# Reading a minibinder interface on a rubrerythrin domain

Target sequence: MGSNIKALATELDAIQTAMDMENKTYDFYKGQGGNATYDAERGFYETLAAEEREHHLVLLDYYEYLKDPAGWFVRKEHPSLDGG

Starting binder, 94 residues: MFFTGLINALLKFLPVPEDKKEEFREKLTEAVEEYGDGGDEDKLAEELEEIVEEFAEDIDEEEKAFVFRIIKEHIPFESPRMAVLKRVRKPRRQ

This is the structural model for those sequences.
């Protein structure tokens, strides 16, 4: 009970940390792509940046589930409830 | 699951013969599964670099240096994330 609450909080903190890492990684790859002189290098870095953004969206969805599973489930059934 | 972005980029940009691409992907995946959780980043880099040298044909030293630099740059970004996320998800539950 208390340890389960601490374990969930620890999991949420870890996922938040991972998402922060992805933001830094994305910024790094975007910068490298913008500075690249060769198309192949730019393409490689742009591919990596796009993959990081996709992974970030997956983690964010998982974070929202862990934080509020019931609300997460409602949003999947009624996307208009989240303003979109 | 993890390192799929790096693996996809390597497959997309390296000159690997078409009939070897599946094996290339499998070897990269095995290396990531074995070493990718932050326990031994130097070993992961070495394994990935060896796989690239085995499967990519006709890359010169400049191309190889670029790819190896990207591998080394990427691992410190993703290995800690993999390690952090694997700690959160225990294989046994409870």
């Amino acid at each position: 009970m208390g340890s389960n609450i601490k374990a969930l909080a620890t999991e949420l903190d870890a996922i938040q940390t991972a998402m922060d890492m992805e933001n830094k990684t994305y910024d790094f790859y975007k910068g490298q792509g913008g500075n690249a002189t060769y198309d192949a290098e730019r393409g490689f870095y742009e591919t990596l940046a796009a993959e990081e953004r996709e992974h970030h969206l997956v983690l964010l969805d998982y974070y929202e589930y862990l934080k509020d599973p019931a609300g997460w489930f409602v949003r999947k059934e009624h996307p208009s409830l989240d303003g979109g | 699951m993890f390192f799929t972005g790096l693996i996809n980029a390597l497959l997309k940009f390296l000159p690997v013969p078409e009939d070897k691409k599946e094996e290339f992907r499998e070897k990269l995946t095995e290396a990531v599964e074995e070493y990718g959780d932050g326990g031994d980043e130097d070993k992961l880099a070495e394994e990935l670099e060896e796989i690239v040298e085995e499967f990519a044909e006709d890359i010169d030293e400049e191309e190889k240096a670029f790819v190896f630099r990207i591998i080394k740059e990427h691992i410190p970004f993703e290995s800690p994330r993999m390690a952090v996320l694997k700690r959160v998800r225990k294989p046994r539950r409870q």

The target was a rubrerythrin diiron-binding domain-containing protein from Chloroflexi bacterium RBG_16_50_9. The site was mostly helical: binder helix 1 lay across target F44 and L48, while helix 4 ran from target E41 past Y29 and E22 toward A14. All structures and binding effects here are model predictions, and experiments might show otherwise.

Each candidate carried one replacement and was compared with the working design, the best up to that point.

## The acidic patch and the surface around target F44

The R81P form of the binder was predicted to grip the target far less tightly. In helix 4, R81 had packed against target A18, M21 and E22 and formed salt bridges with E22 and E52. Proline, which lacks the charge and disrupts helices, left the binder without a reliably modelled position.

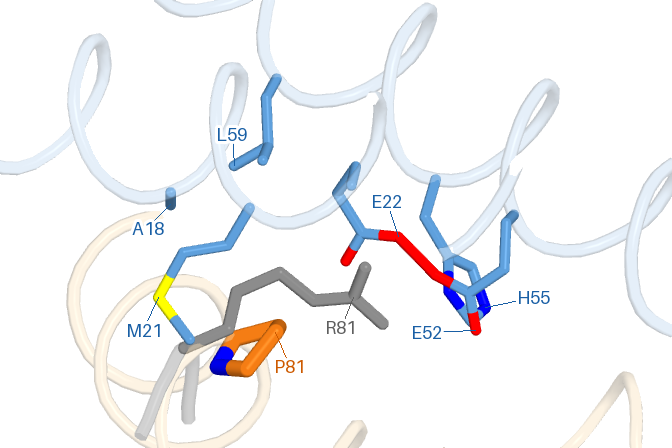
R81P, with the old side chain gray, the new one orange, and target residues including E22 and E52 blue. Here and below, any dashes link polar atoms that lie close in one sampled model; some don't hold up in repeat predictions, and the text doesn't count them.

When K12F was made, the binder was expected to bind worse. K12, in helix 1, had only grazed target T47, yet with phenylalanine the placement became uncertain. So faint a contact did not explain the loss.

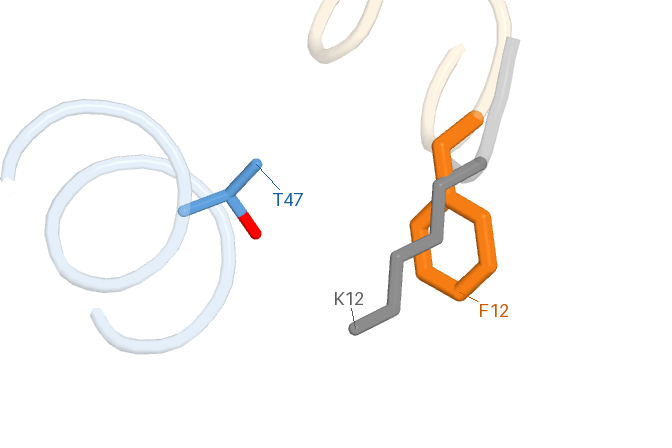
K12F beside target T47.

The R81Q variant's predicted engagement with the target faded, and no dependable complex emerged. Glutamine suits helices but cannot form salt bridges, which suggested that the charge facing target E22 and E52 mattered.

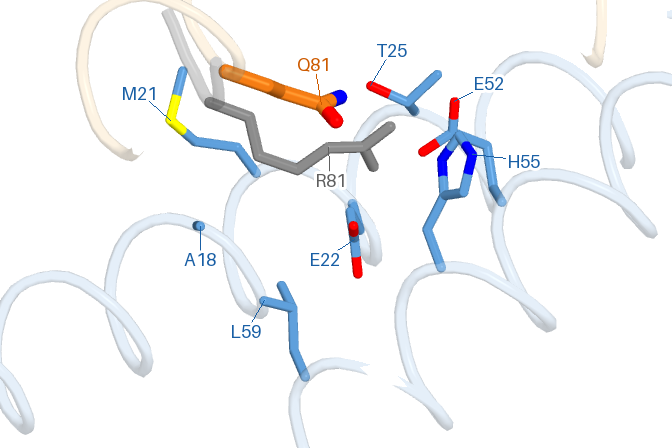
R81Q with target residues including M21, E22 and E52.

Consider L6A, which worsened predicted binding. L6, in helix 1, had just brushed target L48, and the alanine version could not be placed with confidence. The leucine may have supported the binder's own fold.

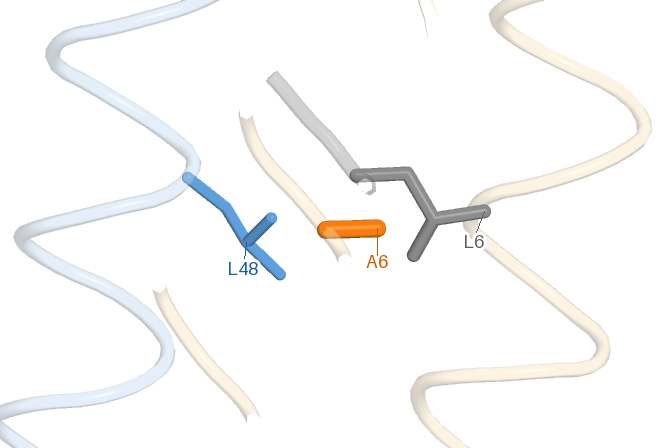
L6A beside target L48.

The A9H form was modelled as gripping far less tightly. Binder A9 had rested against target F44 and L48; with histidine, the docking became unreliable. A polar ring probably did not fit where a methyl group had met this hydrophobic surface.

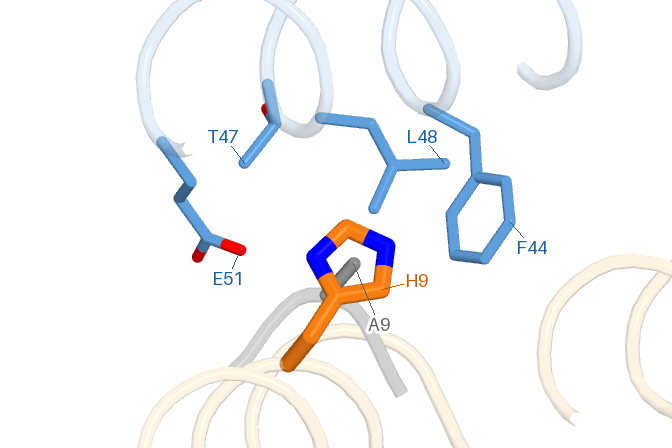
A9H with target F44, T47, L48 and E51.

With F66H, the binder was predicted to bind worse. F66, in helix 4, had packed against target E41, F44 and Y45, and histidine gave no trustworthy arrangement. Its smaller, more polar ring was presumably a poorer partner for those aromatics.

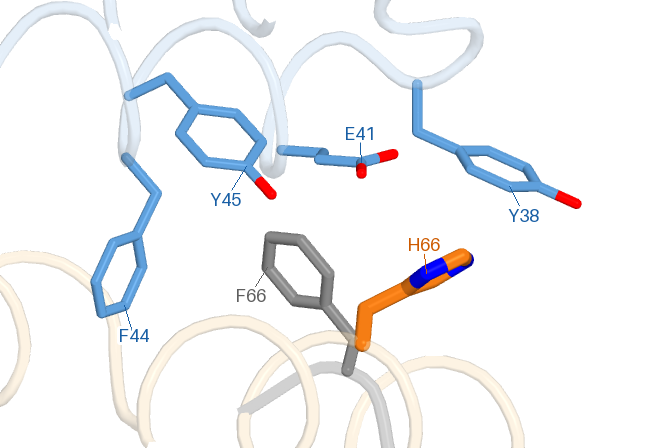
F66H with target Y38, E41, F44 and Y45.

The R81K variant's computed engagement intensified, and it became the working design. Lysine kept the salt bridges to target E22 and E52 and the packing on A18 and E22, though not on M21. Elsewhere, binder V84 gained target T17, binder V88 gained target I15, and binder F66 traded target F44 and Y45 for A40. Beside proline and glutamine, this pointed to a need for positive charge; the slimmer lysine may also have let the helix settle differently.

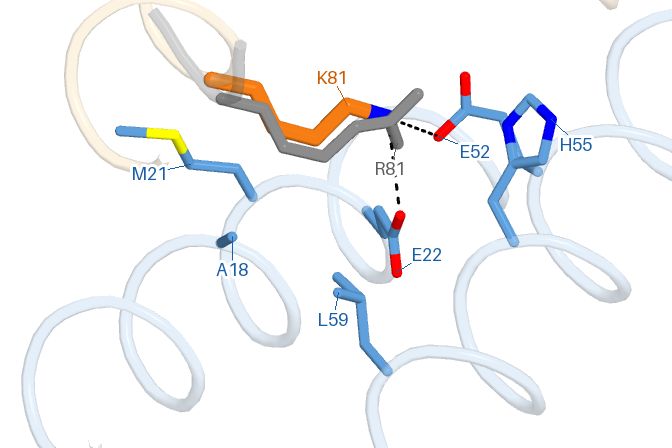
R81K with target residues including A18, E22 and E52.

Consider F13N, which improved predicted binding and was carried forward. At the end of helix 1, F13 had lain against target G43, F44 and T47. Asparagine kept the F44 contact and hydrogen-bonded to T47, whose hydroxyl suits a polar partner. Binder L14 and V67 also reached target F44, perhaps using room the ring had vacated. Binder N8 gained packing on target E51, while binder H74 lost its packing on target Y29.

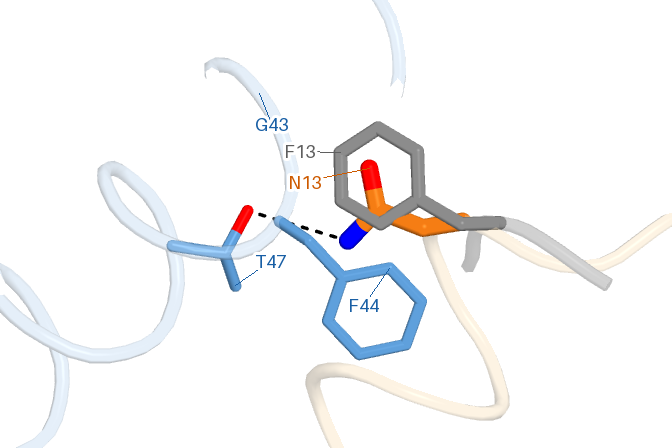
F13N with target G43, F44 and T47.

## Helix 4, its trailing loop and the helix 1 edge

The V88T form was expected to grip less tightly. In the loop after helix 4, V88 had packed against target E11, I15 and Y62; threonine kept only E11. Binder R89 lost its backbone hydrogen bond and packing with target E11, and binder K81 lost target A18. Since threonine nearly matches valine in shape, its polarity was the likely problem beside I15 and Y62.

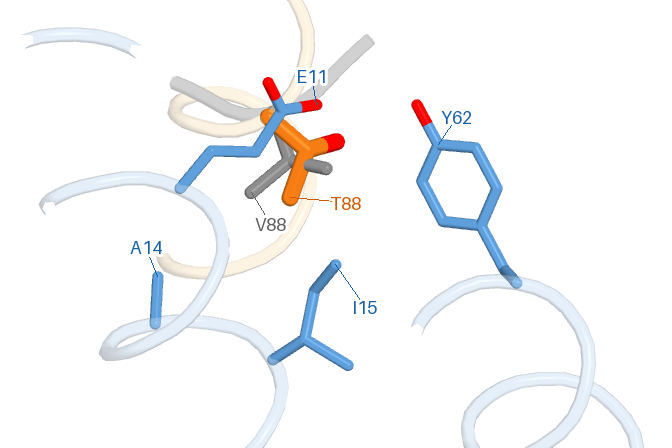
V88T with target E11, A14, I15 and Y62.

Once S79I was made, the binder was predicted to bind better, and the replacement joined the working design. Neither residue at this helix 4 position touched the target consistently, so contacts did not explain the gain. Isoleucine might have steadied the binder itself.

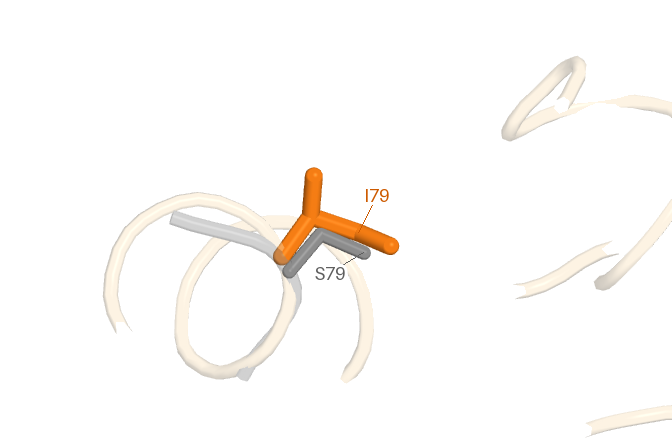
S79I, with no target residue close enough to be drawn.

The N13F variant's modelled engagement faded. The restored phenylalanine again covered target G43, F44 and T47, but the hydrogen bond to T47 disappeared, as did binder L14's contact with target F44. This reversal supported the inference that a compact polar side chain suited the position better than a large ring.

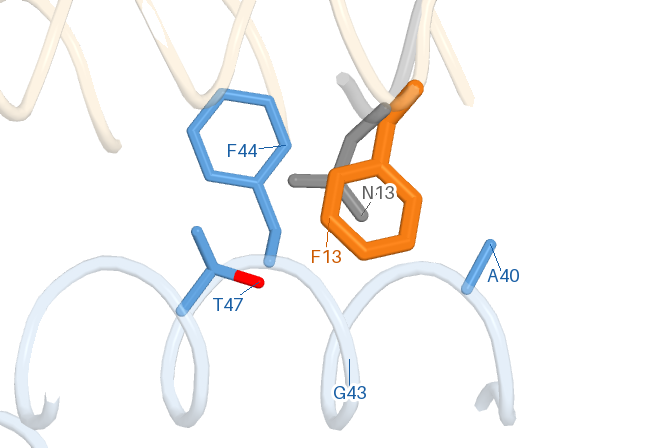
N13F with target A40, G43, F44 and T47.

Consider I70P, which weakened predicted binding. Proline still packed against target F44 and Y45, as isoleucine had. However, binder L14 lost target F44 and binder F66 lost target A40, although binder V88 gained target E11. Lacking a backbone amide hydrogen, proline may have distorted helix 4.

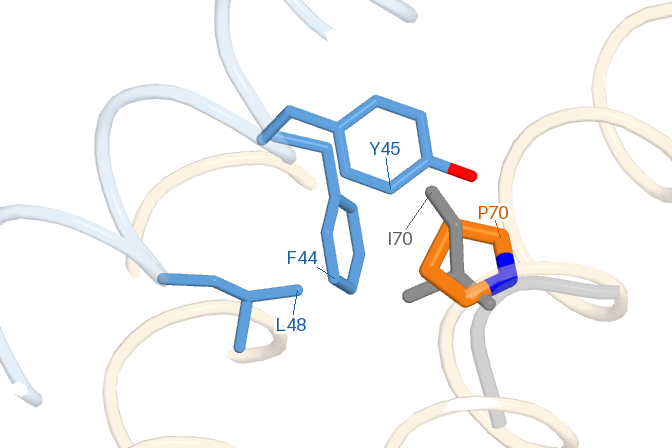
I70P with target F44, Y45 and L48.

The P91I form was predicted to grip about as tightly, and was not kept. In the binder's terminal loop, proline had skimmed target Y62, and isoleucine skimmed L59 instead. Neither appeared to contribute much.

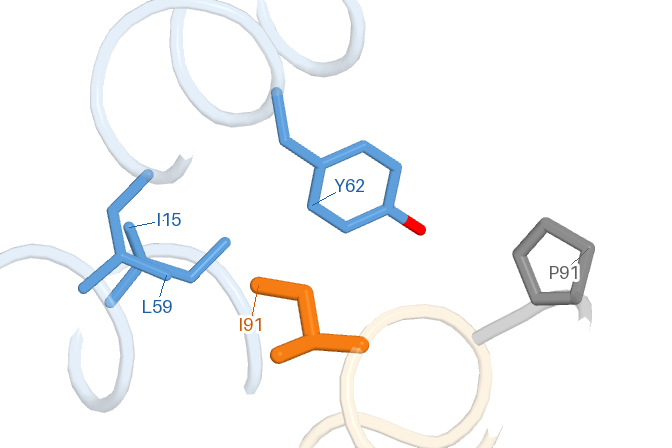
P91I with target I15, L59 and Y62, the old binder laid onto the new pose.

## Along the hydrophobic contacts and their margins

When L10Y was made, the binder was expected to bind worse. Both side chains packed from helix 1 against target F44, and binder F66 even regained that residue. The contacts offered no clear cause, though tyrosine's bulk or hydroxyl may have fitted poorly.

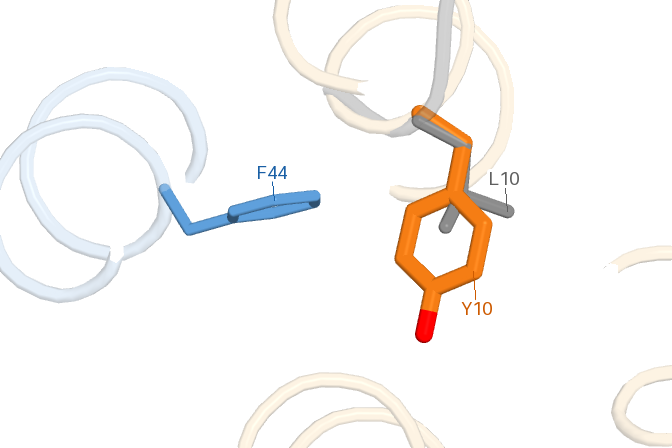
L10Y beside target F44.

The F77K variant's computed engagement remained roughly steady, and the working design stood. In helix 4, F77 had packed against target T25, F28 and Y29; lysine kept T25 and F28. Its long hydrocarbon stem could plausibly stand in for much of the ring.

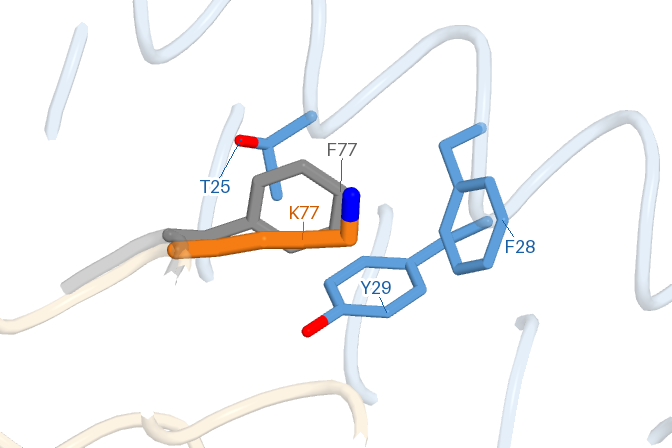
F77K with target T25, F28 and Y29.

Consider T4G, which left predicted binding about the same and was not adopted. Binder T4, in helix 1, had hydrogen-bonded to target H55 at the start, but by now only brushed target E51, as did glycine. Binder L85 lost its contact with target L59 at no evident cost.

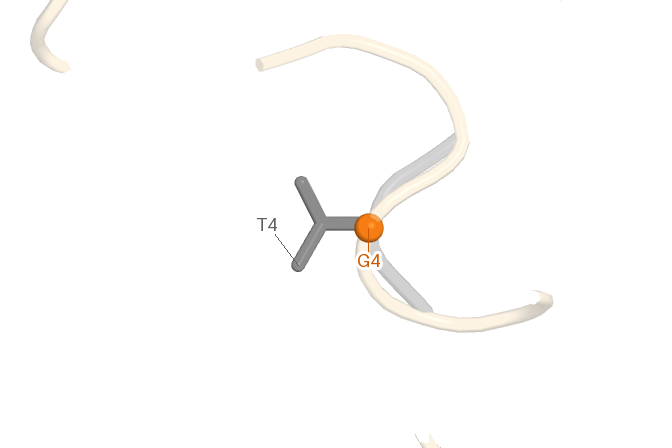
T4G, with no target residue near enough to appear.

The L85F form was modelled as gripping less tightly. Like leucine, phenylalanine packed from helix 4 against target A18 and L59, but binder V88 lost target Y62 and gained E11 and A14. The larger ring may have nudged the neighbouring loop into a less favorable position.

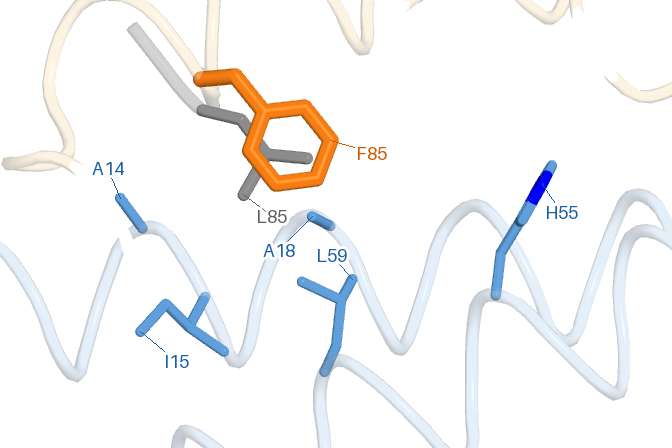
L85F with target A14, I15, A18, H55 and L59.

## The whole interface

The best design carried F13N/S79I/R81K. It was predicted to bind far better than the start, with a confidently modelled interface.

Final binder: MFFTGLINALLKNLPVPEDKKEEFREKLTEAVEEYGDGGDEDKLAEELEEIVEEFAEDIDEEEKAFVFRIIKEHIPFEIPKMAVLKRVRKPRRQ

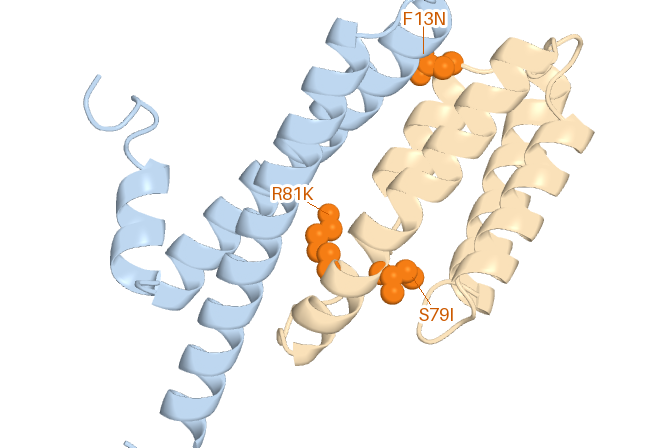
The final complex, with the target pale blue, the binder pale orange, and side chains that differ from the start as orange spheres.

The predictions favored hydrophobic cover around target F44, Y45 and L48, supplied by binder A9, L10, L14, V67 and I70, with F66 alongside on target A40 and E41. At binder position 9 they preferred small alanine to histidine, at 66 phenylalanine to histidine, and at 13 an asparagine able to hydrogen-bond to target T47.

Facing target E22 and E52, they favored a positive charge at binder position 81, lysine over arginine. Farther along, they favored the aliphatic binder L85 against target A18 and L59, and binder V88 against target I15 and Y62. Isoleucine was preferred at binder 79 despite having no lasting target contact.

The final model also had hydrogen bonds from binder N8, E62, E73 and H74 to target E51, Y38, Y45 and Y29, respectively, and salt bridges from binder R69 and R89 to target E41 and E11. These binder positions went untested, as did E78, which sat near the like charge of target E52.

Binder positions 4, 77 and 91 tolerated the replacements tried. The predictions argued against proline at 70 or 81, aromatic rings at 10, 12, 13 or 85, trimming L6 to alanine, a polar group at 88, and giving up the positive charge at 81.